# Mutating an antibody Fv against a large polyvalent protein associated domain

Our target was the large polyvalent protein associated domain-containing protein from Oscillospiraceae.

Target sequence: MILTINEDAYRFKTLSEFKSSMSRGGDVEFKWKGTDYTLSSIWPNEKMKFSIGPCTRVEKDCTVYDTVDELLEYKVGGDRLRDIITQAEIIDRTL

Starting Fv, numbered sequentially along each chain: VH: QVQLQQSGAELARPGASVKLSCKASGYTFSDYSINWVKQRTGQGLEWIGEIVLFIDDTYYNEKFKGKATLTADKSSSTAYMQLSSLTSEDSAVYFCTRLNVFGNSHTFRLDYWGQGTLVTVSA VL: QAVVTQESALTTSPGETVTLTCRSSTGAIRELQRVNWVQEKPDHLFTGLIGGTFNRIPGVPARFSGSLIGDKAALTITGAQTEDEAIYFCALPYREDWVFGGGTKLTVL

The two are predicted to dock like this:
């Protein structure tokens, strides 16, 4: 059995790649400093927004942003998402 | 009813250009994307590119950069693909298809397809 | 670059259950890779069946279902009908591109 966990195919190589993926409706499950996070595109009232939080899809611990640029300021254990997403372990994502 | 109506067959000479159209109806055109797909006779499908109308951006398969140019006119709900510098390798049927990203499951659905436009390139 | 592989042909009979598979050269197919299944009937009649790996497109008969089986995505037809004779493509996004499999010709006899 060959396991493909956070291989080169899943990693975001650039911030631009991440922004493009999210703007097109992509989803991400990633790990940072021992905590799993879920990041999803959502469409409340037919308007795209972005939800991020620890390992729950629609729980009270999620924060919702209107734009990818705002999303990138989310604090992942005290670190900004924009600064860590290209280094984080990607558990799964929309390719 | 969602429909994608493609323009009629094209007969062209090598070196020419053609512009194919894909007119959408039955939904809000600017909320979706249109993808273009090539099918040569007896072959599978090749993805050419996508025009994403809700962010006004385009994405191309590297193989088709310089060959295909994707545009759209939101006021007429029509997507376009121009194929340039035609060769016999460009003879194929070309499809537009809608990518639907809406829904609770974020489904990424290529749900509706146009009827195809035949392009024939001959000397 | 990703290569998506499908059975080239399968044969089934009316009323039987048949499963078509889709494999990616980049590794195991996971839930968020958003596999699509598309049906081609003569003459170039393309119909979306499944998106998001699991989710039937509205209007698609309930006998069609999408799943993950081991490292592969699967399209299962439970109780195949003669009108299900067609070519079935899987497609998945990869690095912002769509990659199509070669298609499976399903014969229903």

Every structure and effect here was computed by comparing predicted interfaces, and none was measured.

## 1. Phenylalanine in place of VL Pro93

We began in CDR-L3, where VL Pro93 grazed the target's Thr94 and Leu95. With phenylalanine there, predicted binding deteriorated relative to the starting design, our first baseline. The mutant could not be placed reliably on the target, so we could only guess that the ring was too bulky or that the loop needed proline's rigidity.

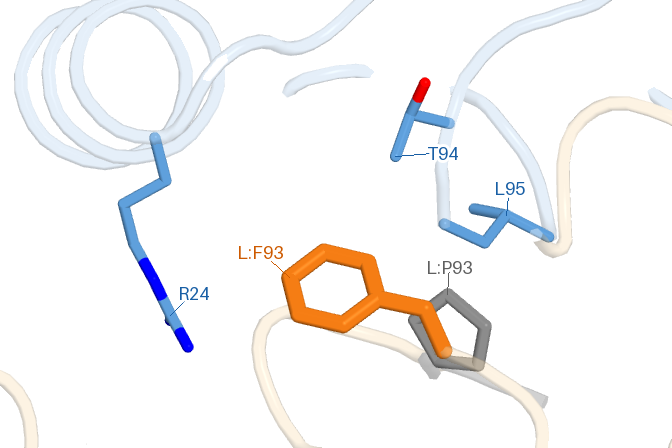
Phenylalanine in place of VL Pro93 near target Thr94 and Leu95, with the old side chain gray, the new one orange and the target blue. These views use one predicted model apiece and draw its polar contacts as dashes; the description keeps to bonds found in a majority of the models.

## 2. Methionine in place of VH Val101

In CDR-H3, VH Val101 rested against the target's Trp43. Methionine was predicted to be unfavorable for binding, and the mutant's pose was uncertain. Perhaps a compact, greasy side chain fitted that indole ring better than a long, flexible one.

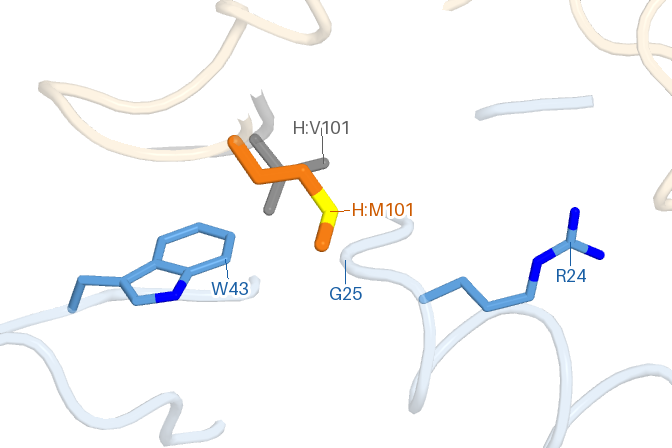
Methionine in place of VH Val101, with target Arg24, Gly25 and Trp43.

## 3. Histidine in place of VL Gly27

VL Gly27, in CDR-L1, only brushed the target's Thr4. The histidine mutant was a keeper, predicted to bind better, and became the baseline.

The new ring lay against target Ala9, Tyr10 and Leu95. Nearby, the backbones of VL Ala28 and VL Glu31 gained hydrogen bonds to target Tyr10 and Asp92, respectively. Histidine probably covered unused surface and helped seat the loop.

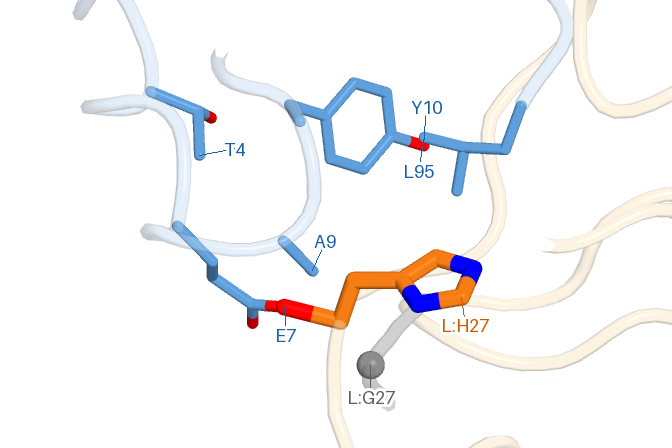
Histidine in place of VL Gly27, with target Ala9, Tyr10 and Leu95.

## 4. Phenylalanine in place of VL Arg30

Further along that loop, VL Arg30 leaned on the target's Tyr10 and Asp92. The phenylalanine mutant was modelled as a weaker binder than the baseline.

It touched the same residues, and the VL Ala28 backbone even gained a hydrogen bond to target Asn6. So why the decline? An acidic aspartate plausibly preferred a positive neighbor to a nonpolar ring.

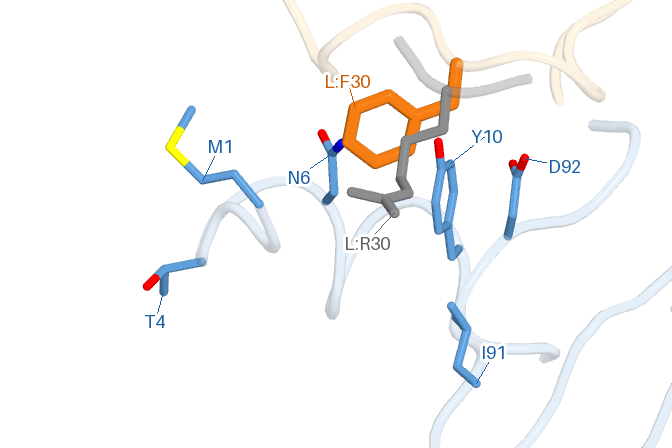
Phenylalanine in place of VL Arg30, with target Tyr10, Ile91 and Asp92.

## 5. Asparagine in place of VL Leu32

VL Leu32 nestled against the target's strand residues Asp27, Val28, Asp92 and Arg93, while its backbone hydrogen-bonded to target Asp92 and Thr94. With asparagine, the Fv was predicted to bind less avidly.

Contact with target Asp92 and Arg93 survived, including the Asp92 bond, but the rest disappeared. A small polar amide apparently could not span the strands as leucine had.

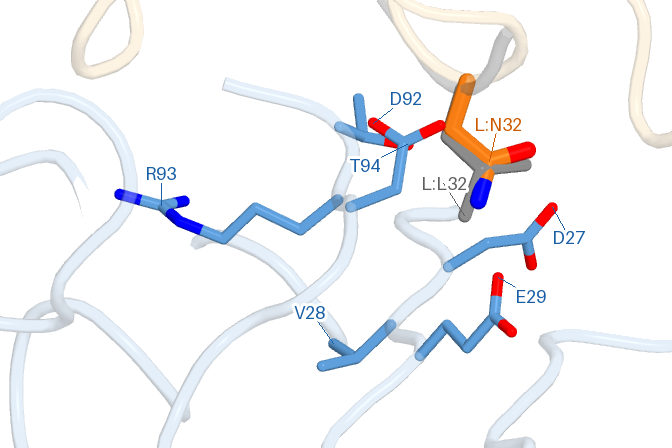
Asparagine in place of VL Leu32, with target Asp27, Val28, Asp92, Arg93 and Thr94.

## 6. Valine in place of VL Leu32

Next, valine replaced that same strand-spanning leucine. Predicted binding deteriorated sharply, and no trustworthy pose emerged. Valine is hydrophobic but shorter, and it branches nearer the backbone, so the two mutants together suggested that leucine's reach and shape mattered.

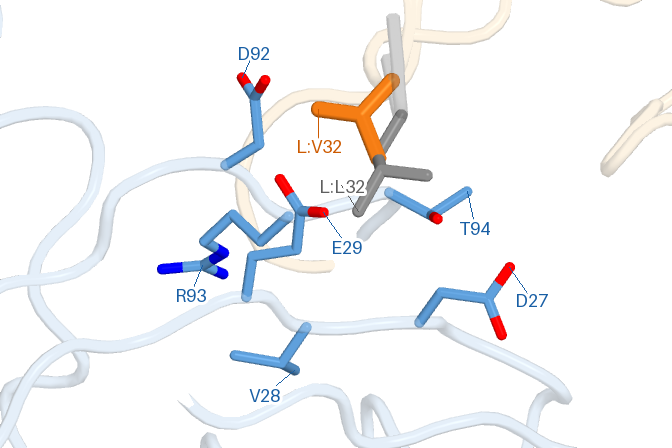
Valine in place of VL Leu32, with target Asp27, Val28, Asp92 and Arg93.

## 7. Glutamine in place of VL Glu31

Next door, VL Glu31 held the target's Asp92 through a backbone hydrogen bond. Glutamine was essentially neutral for predicted binding, and we kept the baseline. The bond persisted, presumably because a main-chain contact cared little about the side chain's charge.

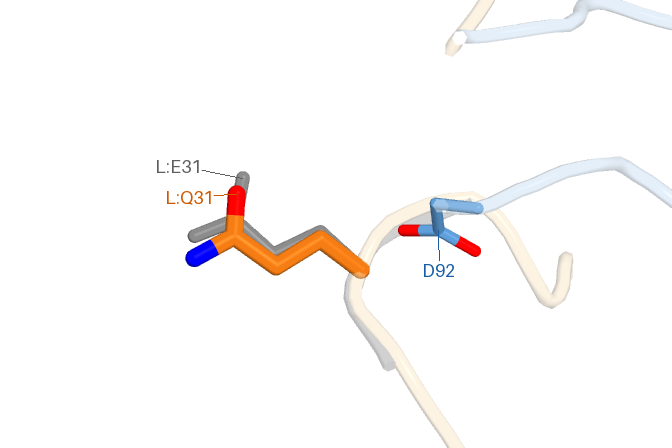
Glutamine in place of VL Glu31, with target Asp92.

## 8. Glutamate in place of VH Val101

We returned to the valine against the target's Trp43. The glutamate mutant was one to drop, predicted to bind worse.

Glutamate found no lasting partner, and VH Phe108 lost touch with target Gly25, although VL Arg34 gained a hydrogen bond to that glycine's backbone. As with methionine, a longer side chain seemed a poor fit, and a charge would offer the indole little.

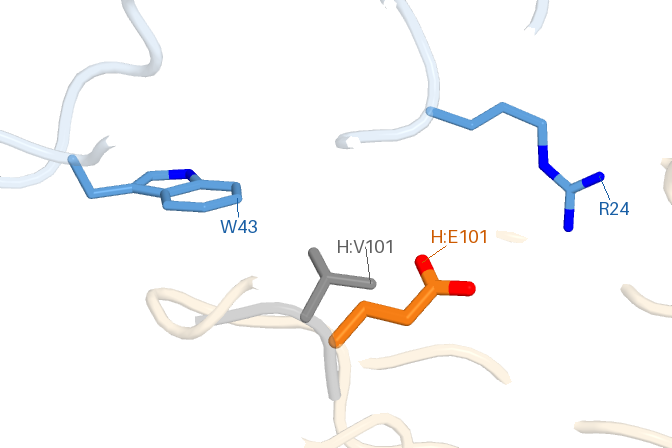
Glutamate in place of VH Val101, with target Arg24 and Trp43.

## 9. Leucine in place of VH Phe108 and tyrosine in place of VL Gln33

In CDR-H3, VH Phe108 covered the target's Gly25 and Thr94, while in CDR-L1, VL Gln33 lay against target Tyr10 and Leu95. The double mutant was a far weaker predicted binder than the baseline.

Its position on the target was unresolved. One mutation might have left a gap and the other caused crowding, but we could not divide the blame.

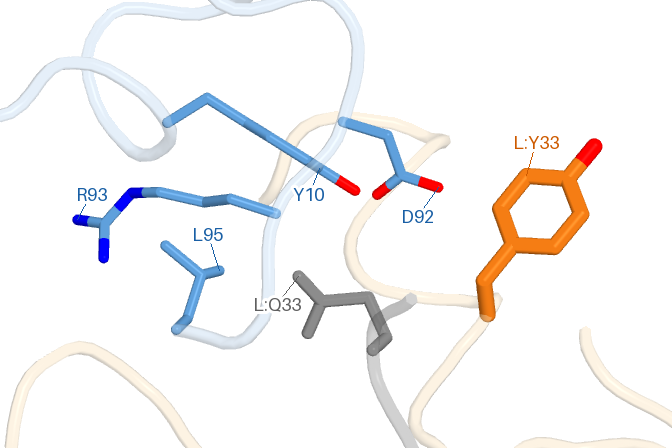
Tyrosine in place of VL Gln33, laid onto the baseline's pose, with target Tyr10, Asp92, Arg93 and Leu95.

## 10. Arginine in place of VL Tyr94 and tyrosine in place of VL Glu96

Both positions sat in CDR-L3. VL Tyr94 touched the target's Leu95, and VL Glu96 hydrogen-bonded to target Ser20 and, through its own backbone, to target Arg24. This mutant was expected to bind much less avidly.

We had no dependable pose to read. Charge beside a leucine or bulk against the helix could have hurt, but neither mutation was tested alone.

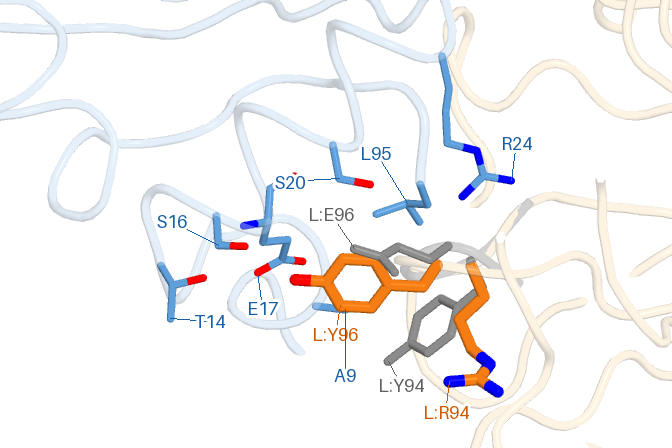
Arginine in place of VL Tyr94 and tyrosine in place of VL Glu96, with target Ser20, Arg24 and Leu95.

## 11. Arginine in place of VH Asp31 and tryptophan in place of VH Phe54

VH Asp31, in CDR-H1, had no persistent partner, and VH Phe54, in CDR-H2, touched the target's Met48. Predicted binding improved greatly, and both mutations entered the baseline.

The arginine lay along target Glu46, forming a salt bridge and a hydrogen bond to its backbone. The tryptophan retained target Met48, reached target Arg24 and Trp43, and hydrogen-bonded to the backbone of target Ser23. Opposite charges now met, and the indole offered a broader face plus a donor that phenylalanine lacked. Either mutation, or both, could have driven the gain.

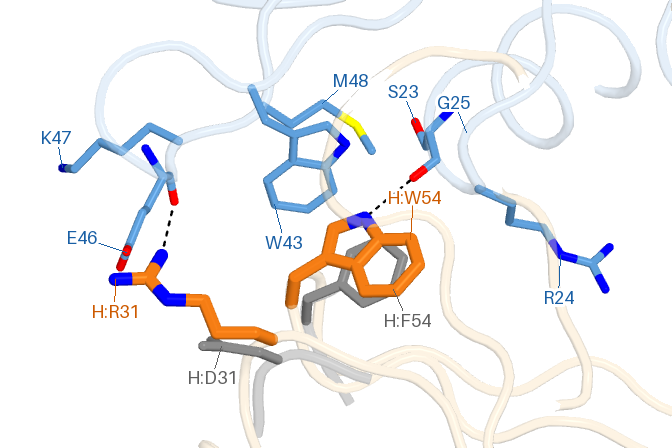
Arginine in place of VH Asp31 and tryptophan in place of VH Phe54, with target Ser23, Arg24, Trp43, Glu46 and Met48.

## 12. Leucine in place of VH Phe108

This time the ring over the target's Gly25 and Thr94 was replaced alone. The mutation was unfavorable for predicted binding.

Leucine merely skimmed target Arg24, Gly25 and Thr94. Elsewhere, VH Ile55 lost target Ser23, and VL Leu32 lost target Glu29. A flat ring probably suited the shallow surface over a glycine better than a branched chain did.

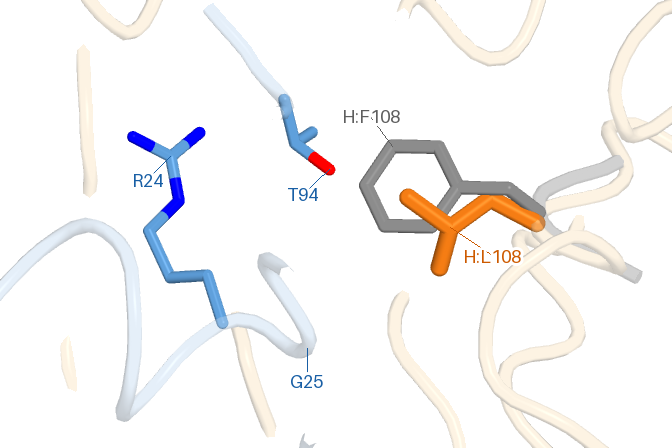
Leucine in place of VH Phe108, with target Arg24, Gly25 and Thr94.

## 13. Valine in place of VH Gly103

VH Gly103, in CDR-H3, made no sustained contact with the target. We dropped the valine mutant, which was predicted to bind worse. Valine made none either, so the contacts did not explain the loss, though the loop may have needed glycine's backbone freedom.

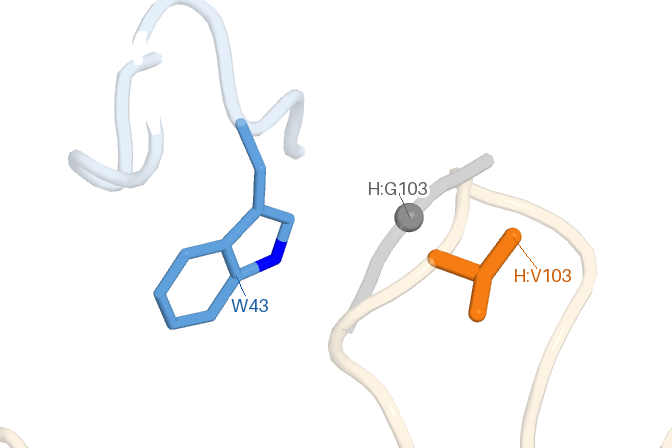
Valine in place of VH Gly103, with target Trp43.

## 14. Glycine in place of VL Glu96

Recall that VL Glu96 bonded to the target's Ser20 by its side chain and to target Arg24 by its backbone. The glycine mutant was a stronger predicted binder and became the baseline.

The serine bond vanished while the backbone bond stayed. Over in CDR-L1, VL His27 gained contact with target Asn6, and the VL Ala28 backbone hydrogen-bonded to it. Shedding the side chain may have let the light chain settle more comfortably.

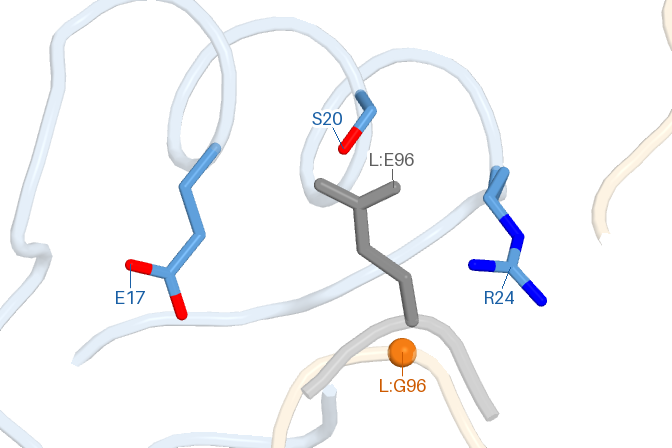
Glycine in place of VL Glu96, with target Glu17, Ser20 and Arg24.

## 15. Phenylalanine in place of VH His106 and glycine in place of VL His27

VH His106, in CDR-H3, had no regular partner, whereas VL His27 now lay on the target's helix at Asn6, Ala9 and Tyr10. The double mutant was predicted to bind about as well as the baseline, which we retained.

Neither new residue engaged the target. VL Ala28 lost its bond to target Asn6, while VL Tyr94 gained one to the backbone of target Ala9. That trade, or an indirect effect of phenylalanine, might have compensated, or VL His27 may have mattered less by now.

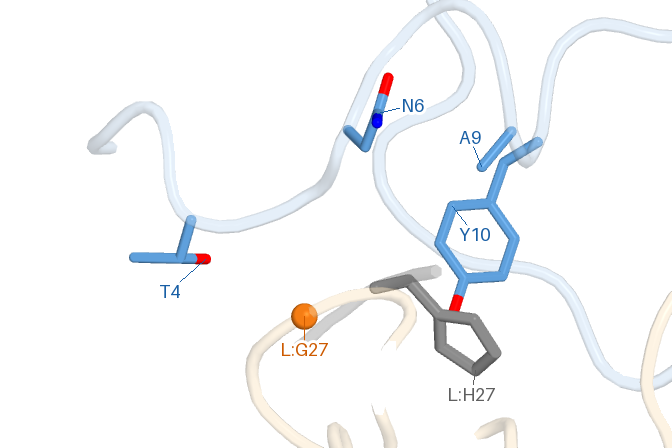
Glycine in place of VL His27, with target Asn6, Ala9 and Tyr10.

## 16. Lysine in place of VL Arg30

In this baseline, VL Arg30 touched the target's Asp92 and hydrogen-bonded to the backbone of target Ile91. With lysine, predicted binding remained about the same, so arginine stayed.

Lysine preserved both interactions and also touched target Tyr10. Set beside the phenylalanine mutant, this suggested that a long, positive hydrogen-bond donor was what counted.

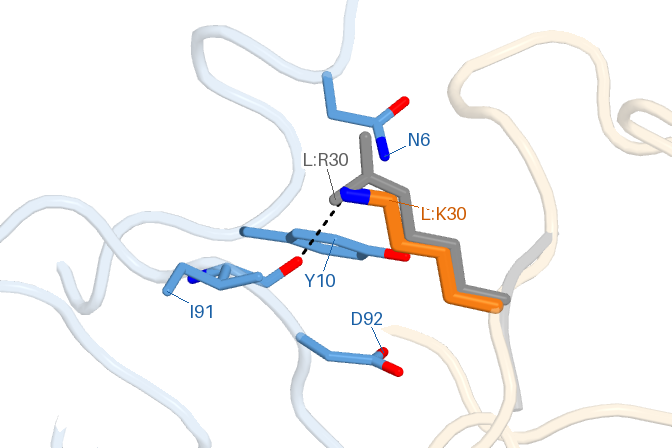
Lysine in place of VL Arg30, with target Tyr10, Ile91 and Asp92.

## 17. Valine in place of VH Phe108

VH Phe108 now covered the target's Gly25, Thr94 and Leu95. Valine was predicted to be unfavorable for binding.

It fell out of contact. VL Leu32 lost its backbone bond to target Thr94 and VL Gln33 stopped resting on target Tyr10, although the VL Arg30 backbone gained a bond to that tyrosine. Like leucine, valine seemed too small to replace the ring, which may also have steadied neighboring contacts.

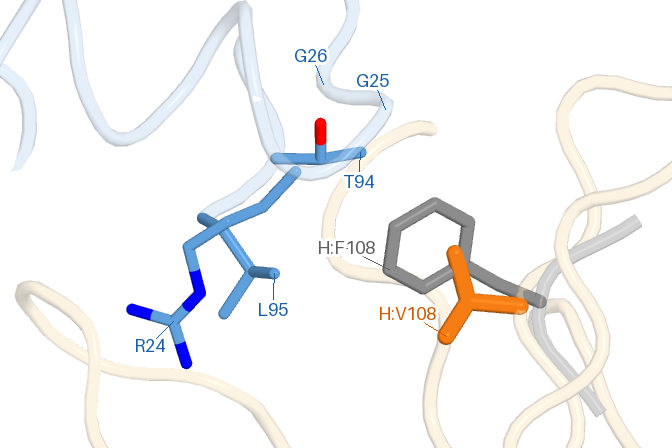
Valine in place of VH Phe108, with target Gly25, Thr94 and Leu95.

## What this target wanted

The best design was mutant 14, carrying VH Arg31, VH Trp54, VL His27 and VL Gly96. It had a confidently modelled interface and was predicted to bind far better than the starting Fv.

Final sequence: VH: QVQLQQSGAELARPGASVKLSCKASGYTFSRYSINWVKQRTGQGLEWIGEIVLWIDDTYYNEKFKGKATLTADKSSSTAYMQLSSLTSEDSAVYFCTRLNVFGNSHTFRLDYWGQGTLVTVSA VL: QAVVTQESALTTSPGETVTLTCRSSTHAIRELQRVNWVQEKPDHLFTGLIGGTFNRIPGVPARFSGSLIGDKAALTITGAQTEDEAIYFCALPYRGDWVFGGGTKLTVL

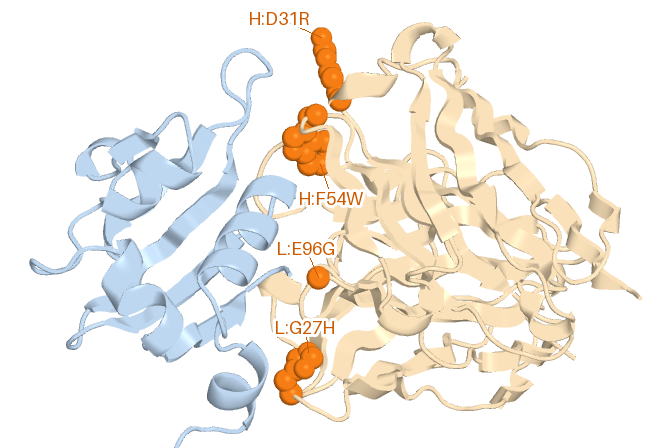
The final complex, with the target pale blue, the Fv pale orange and the side chains that differ from the start as orange spheres.

On the heavy chain, the predictions favored an aromatic ring at VH 108 over target Gly25 and Thr94, and compact valine at VH 101 against target Trp43. The largest gain paired arginine at VH 31, facing target Glu46, with tryptophan at VH 54, reaching target Ser23, Arg24, Trp43 and Met48.

On the light chain, they favored leucine at VL 32 across the target's strands, arginine or lysine at VL 30 beside target Asp92, and glycine at VL 96 near target Arg24. Histidine at VL 27 helped when introduced, though its later value was uncertain, and VL 31 accepted either glutamate or glutamine. The final model also held salt bridges from VH Glu50, VL Arg34 and VL Arg95 to target Arg24, Asp27 and Glu17, respectively, none tested by mutation.

The predictions argued against shrinking VH Phe108 or VL Leu32, lengthening VH Val101, putting phenylalanine at VL 30, and adding bulk at VL Pro93 or VH Gly103.